Researcher: A glutamate juts from a helix beside two leucines, putting a charge next to a greasy patch. That site belongs to our target, a bacteriocin immunity protein from Lactobacillaceae: MFKTADKRKYLLDFLEKHPNLNHDEKKVISDTINSLNEPKVLPYREMTAMTNELQKLSLYGKLSDDGKILLKQLNRSNWFFGLYYNIRFFG

The starting binder is a nanobody, numbered sequentially along its chain: QVQLQESGGGLVQAGGSLRLSCAASGRTSRILSVGWFRQAPGKEREFVATVLLETGSTVYADFVKGRFTLSRDNAKNMVYLQMNSLKPEDTAVYYCGASKLFTLNLSLSDIDYWGQGTQVTVSS

The predicted pose of the binder on its target:
Amino acid sequence: MFKTADKRKYLLDFLEKHPNLNHDEKKVISDTINSLNEPKVLPYREMTAMTNELQKLSLYGKLSDDGKILLKQLNRSNWFFGLYYNIRFFG
Amino acid sequence: QVQLQESGGGLVQAGGSLRLSCAASGRTSRILSVGWFRQAPGKEREFVATVLLETGSTVYADFVKGRFTLSRDNAKNMVYLQMNSLKPEDTAVYYCGASKLFTLNLSLSDIDYWGQGTQVTVSS
């Protein structure tokens, strides 16, 4: 079972270790940190939404080297499939 | 919808100390970092120090490193700048700025909310 606190801590640690992320990347990640604080949030959905925003930055050539590291980590299949097995119904 | 109020400024002789406070009120739950900035007459507002509210990590501008200490009390929504060994060159209006970004590298454009400032005057 993935916990909201584990995802939030991961993002805080990433931002602190990577101070040279650009403004757009910092904003996408920081907005997600704040969304993960909301009651009844689904961490998988918030992390997926962040991943999609980072993929958009990549498409527009706005992803830094550190942003590419993050996106690569987020695309690891076992992280996504761990969240997937806890969702029994579509939608 | 976030209000910041600085306090603790005043007139002090060179070598003296002041403790500045930044009180945050309103919808503060989305604030992730706070910076102190200063503006002397005729000069651009310049970075002094940043604290990350979650972790307490700090960074200081080179010119104030070793003399100033930045801390926070999240329970009280307070950030403090202890300023020691003050010099006449430290004379400025000091502003706290709050940001929704989790970063130590705050620029002026990263600040979402500004306080009104508190005057620090250091006499020789």

Modeller: The complexes are models, and every binding outcome is predicted from them rather than measured. Each variant is compared with the template, the best design so far.

Researcher: In CDR3, binder F102 rests against target L12 and L15, and its backbone hydrogen-bonds to target S30. What does F102V do?

Modeller: Decline, as predicted binding goes. Valine keeps the backbone bond but settles against target S30 and I33 as the pose shifts. It is probably too short to reach the leucines.

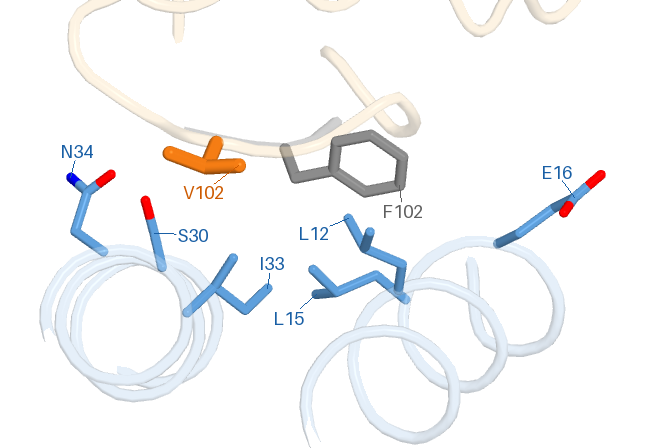
F102V near target L12, L15, S30 and I33, with the old side chain gray, the new one orange and target residues blue. These views use one predicted model apiece and draw its polar contacts as dashes; the text follows the consensus of the predictions, so the two can differ.

Researcher: S57 in CDR2 hydrogen-bonds to target E16. Up, down or flat for S57L/F102Y, which also changes the ring on the leucines?

Modeller: Predicted binding is sharply down, with no reliable pose. Leucine cannot hydrogen-bond to E16, but neither mutation can be blamed individually.

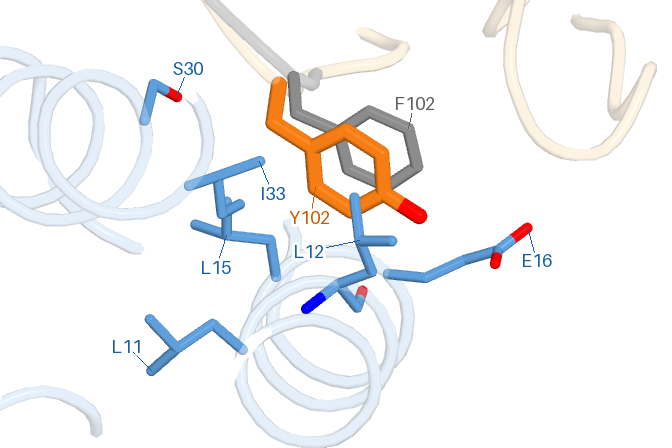
F102Y, overlaid on the earlier pose, near target L12, L15 and E16.

Researcher: In CDR1, R30 forms a salt bridge with target E38, and meets target N34 through packing and a backbone bond. Keep R30N or drop it?

Modeller: Keep it; predicted binding improves, making this the template. Asparagine retains both N34 contacts. Binder R27 takes over E38, while S29 and T55 gain hydrogen bonds to target N37 and E16, though L52 leaves E16. The shorter side chain may let the loop settle better.

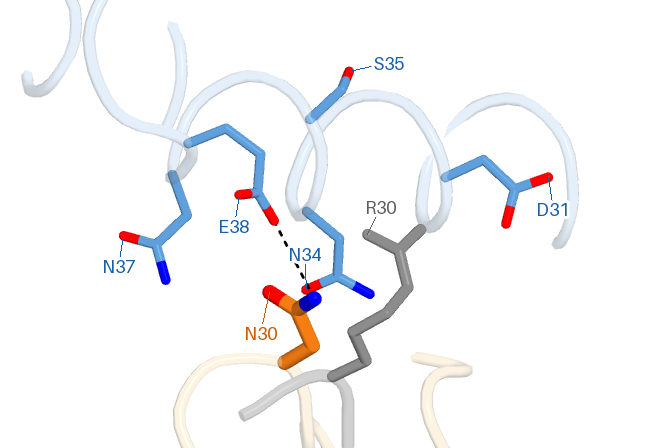
R30N near target N34, N37 and E38.

Researcher: What happens to affinity when F102S replaces the ring on target L12 and L15?

Modeller: Predicted affinity falls steeply, and the binder finds no convincing placement. Small, polar serine presumably cannot cover the leucines.

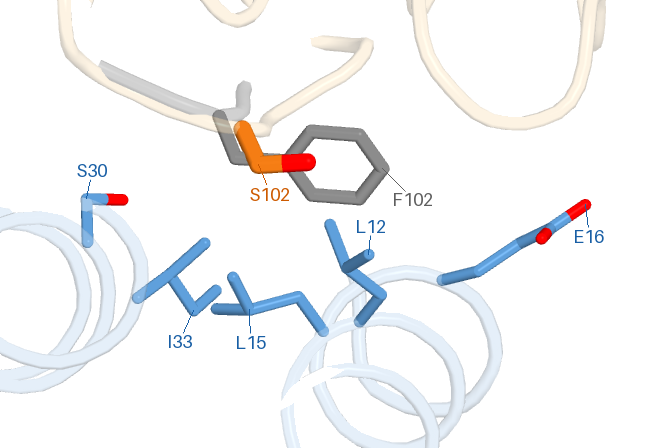
F102S near target L12 and L15.

Researcher: T103 in CDR3 hydrogen-bonds to target K26. Does T103A enhance binding?

Modeller: No, predicted binding is about unaltered. Alanine only grazes K26, suggesting that the hydrogen bond contributes little.

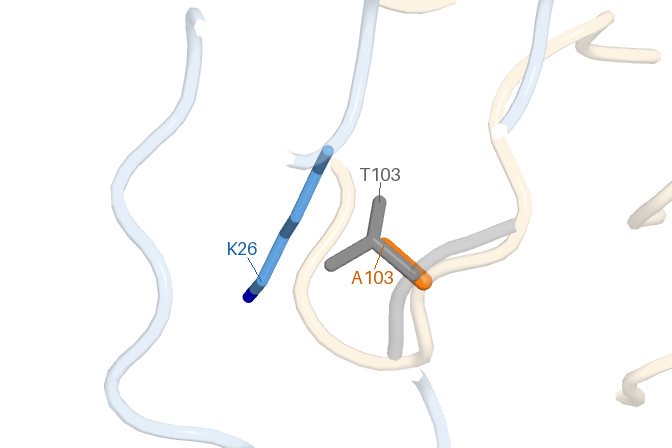
T103A beside target K26.

Researcher: L101 in CDR3 lies against target K26 and K27. Is L101S a stronger binder, a weaker one, or no change?

Modeller: Much weaker in the prediction, without a trustworthy pose. Lysines have long hydrocarbon stems, which leucine probably covers far better than serine.

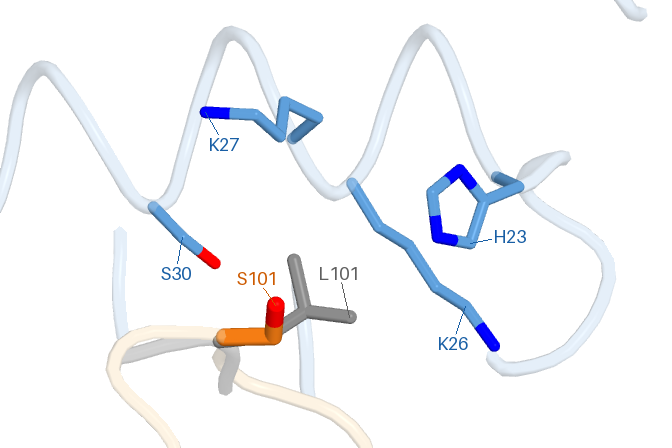
L101S, overlaid on the earlier pose, near target K26 and K27.

Researcher: A verdict on F102L, again replacing the ring on the target leucines?

Modeller: Decline, a large one in the prediction, with the pose uncertain. Leucine is hydrophobic too, so a flat ring's shape may matter.

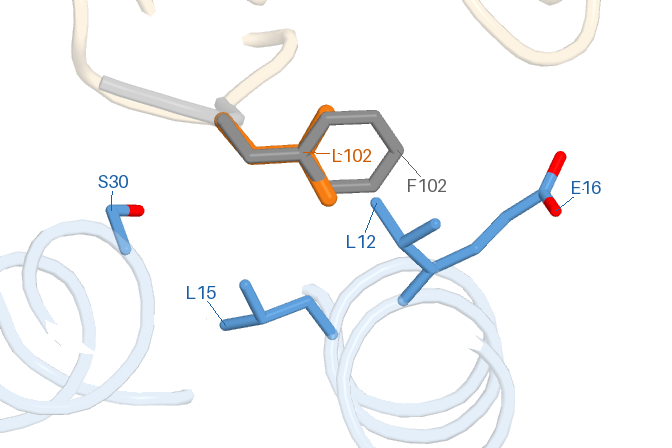
F102L near target L12 and L15.

Researcher: Binder N30 meets target N34, and L101 covers the two lysines. Up, down or flat for N30G/L101A?

Modeller: Far down, by prediction, and no dependable pose emerges. Trimming L101 echoes the serine result, though glycine may also loosen CDR1.

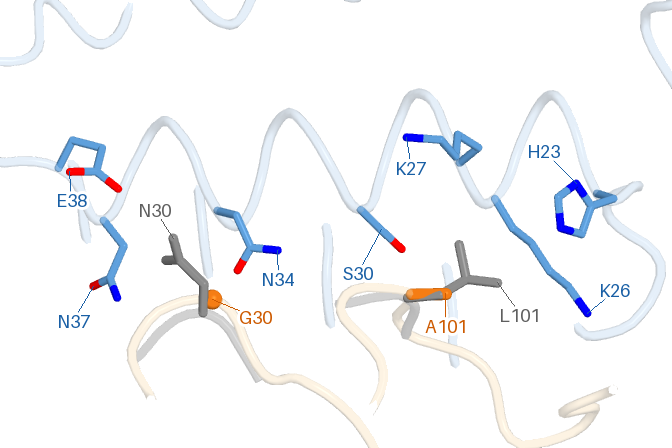
N30G/L101A, overlaid on the earlier pose, near target K26, K27 and N34.

Researcher: In CDR1, R27 pairs with target E38, and L32 nestles against target S30, I33 and N34. Keep or drop R27K/L32V?

Modeller: Drop it; predicted binding suffers badly and the placement becomes doubtful. Charge and hydrophobicity are conserved, so reach or shape may matter at either position.

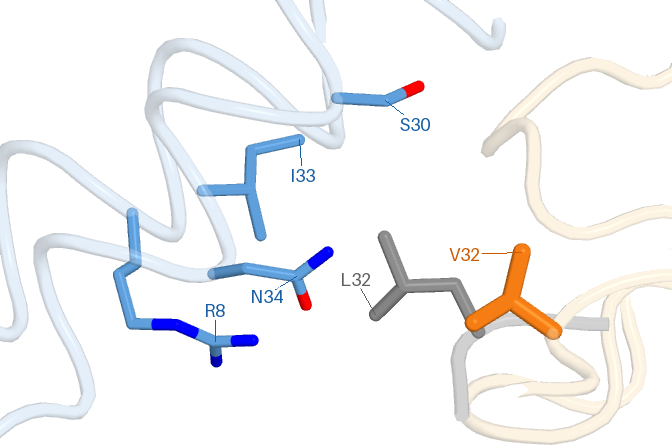
L32V near target S30, I33 and N34.

Researcher: What happens to affinity when T103Y replaces the threonine bonded to target K26?

Modeller: Computed affinity falls a long way. Tyrosine leans on K26 without the hydrogen bond, and binder R27 loses target E38. Since alanine is tolerated, bulk disturbing the fit is the likelier cause.

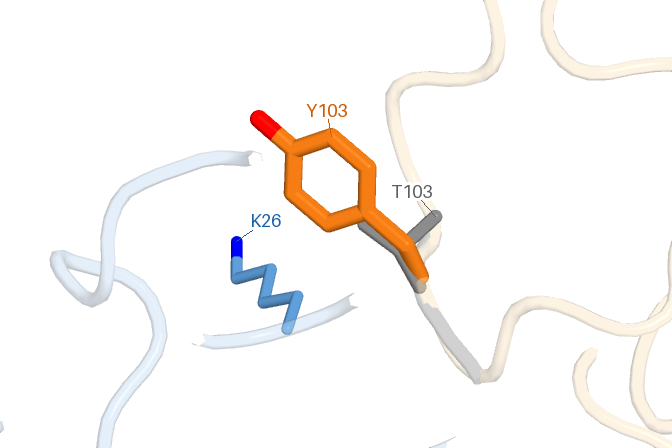
T103Y beside target K26.

Researcher: The backbone of S29 in CDR1 bonds to target N37, and L32 sits against target S30, I33 and N34. Does S29R/L32I enhance binding?

Modeller: No, it greatly reduces predicted binding, leaving no credible pose. Arginine's bulk or isoleucine's branching near the backbone could be responsible.

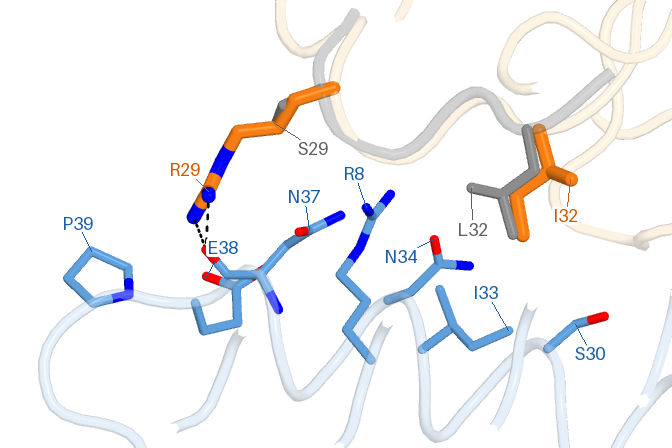
S29R/L32I near target I33, N34 and N37.

Researcher: In CDR3, D110 hydrogen-bonds to target H23, and F102 covers the leucines. Stronger, weaker or no change for F102M/D110S?

Modeller: A much weaker binder is predicted, its placement unresolved. Losing the ring fits earlier results, so the role of D110 stays unclear.

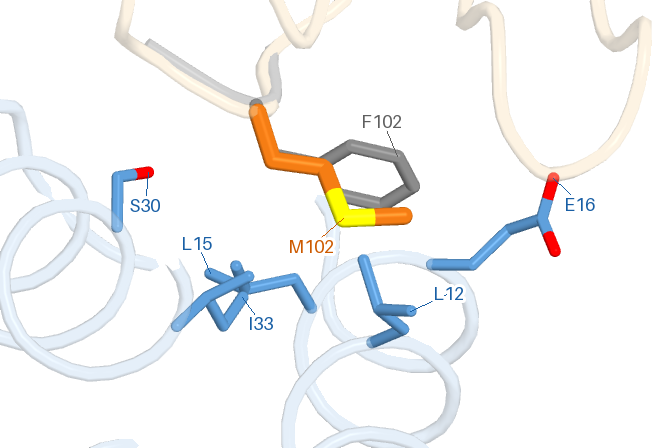
F102M, overlaid on the earlier pose, near target L12 and L15.

Researcher: And a verdict on F102A, which leaves just a methyl in place of the ring on L12 and L15?

Modeller: Decline, the models say. The backbone bond to target S30 survives, but the leucine contacts go, as do binder contacts with target E16, N37 and E38. The contacts don't explain why alanine costs less than leucine or serine.

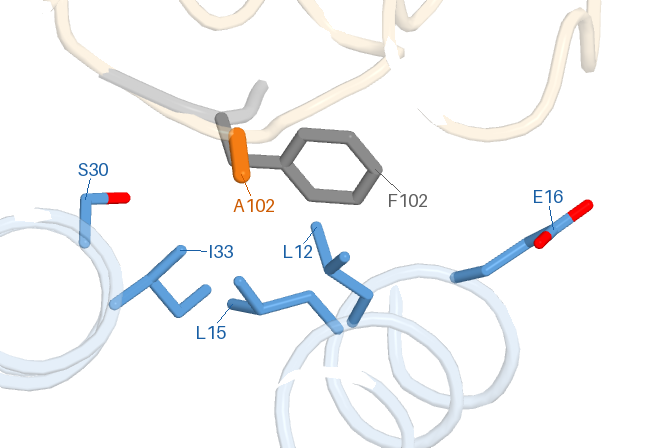
F102A near target L12, L15 and S30.

Researcher: F102Y/T103D changes both the ring on the target leucines and the threonine bonded to target K26. Up, down or flat?

Modeller: Up in the prediction, and this becomes the template. Tyrosine keeps the leucines and the backbone bond, and also touches and hydrogen-bonds to target E16, which binder S57 releases. Aspartate forms a salt bridge with K26. Both look helpful, but their shares cannot be separated.

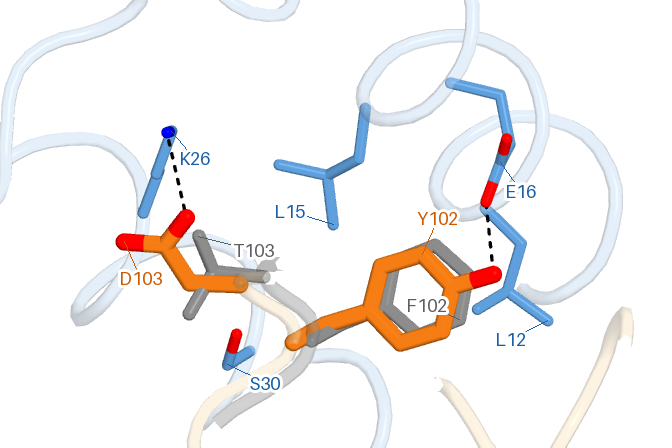
F102Y/T103D near target L12, L15, E16 and K26.

Researcher: Y102 now spans target L12, L15 and E16, while L32 contacts target S30, I33 and N34. Keep or drop L32M/Y102K?

Modeller: Drop it; modelled binding suffers heavily, with no settled pose. Lysine might pair with E16 but sacrifices the ring, and methionine may add its own cost.

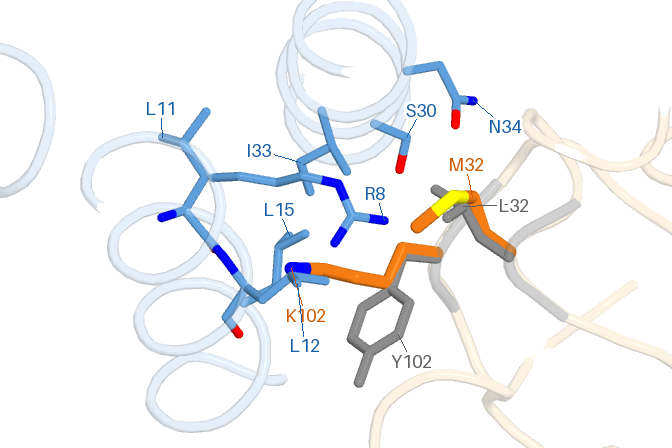
L32M/Y102K, overlaid on the earlier pose, near target L12, L15 and I33.

Researcher: Binder S29 has that backbone bond to target N37. What happens to affinity with S29N?

Modeller: Predicted affinity holds roughly steady, so the template stays. The bond persists, plausibly because it needs no particular side chain, though binder T55 slips off target E16.

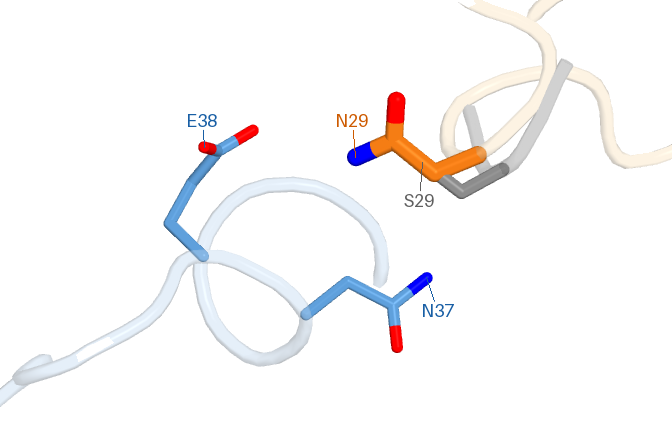
S29N near target N37 and E38.

Researcher: Binder S57 now only brushes target E16. Does S57R enhance binding?

Modeller: Yes, it enhances predicted binding and is carried forward. Arginine forms a salt bridge with E16, likely supplying the reach and positive charge that serine lacks.

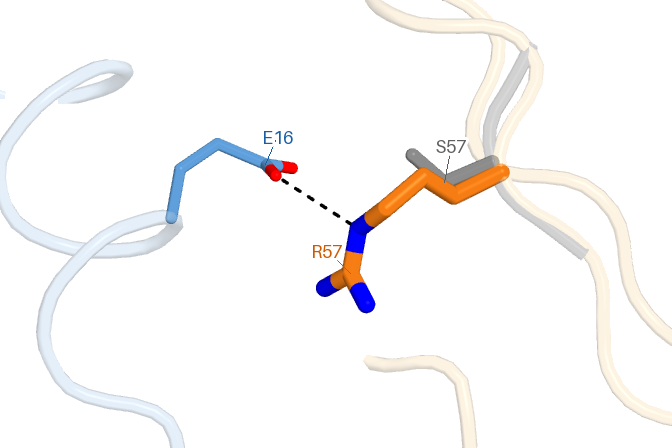
S57R beside target E16.

Researcher: Which design is best overall?

Modeller: The one with R30N/S57R/F102Y/T103D, predicted to bind far better than the start, with a confidently modelled interface: QVQLQESGGGLVQAGGSLRLSCAASGRTSNILSVGWFRQAPGKEREFVATVLLETGRTVYADFVKGRFTLSRDNAKNMVYLQMNSLKPEDTAVYYCGASKLYDLNLSLSDIDYWGQGTQVTVSS

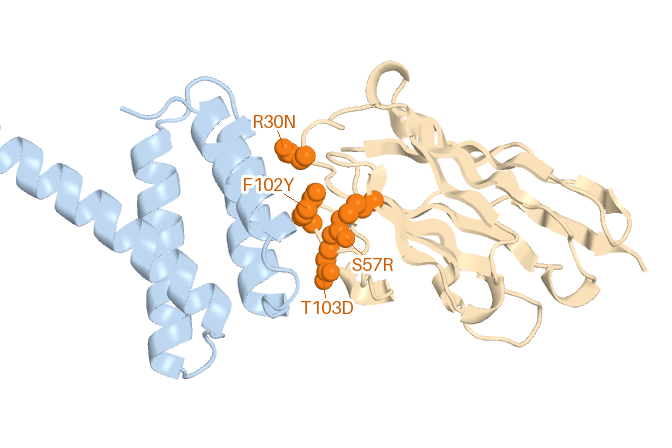
The final complex, target pale blue and binder pale orange, with side chains that differ from the start as orange spheres.

Researcher: So what does this target want from a binder?

Modeller: The predictions favor an aromatic ring at binder position 102 over target L12 and L15, with tyrosine also reaching E16, and leucine at 101 along target K26 and K27. They favor complementary charges around that core: binder R57 opposite E16, R27 opposite E38 and D103 opposite K26, though only the arginine at 57 is shown to help on its own.

In CDR1, asparagine is preferred to arginine at 30, while 29 accepts serine or asparagine. Binder L32 and D110 are sensible to retain, although they change only in paired mutations. The models argue against replacing the ring at 102 with a nonaromatic side chain, shrinking L101, or putting a bulky ring at 103.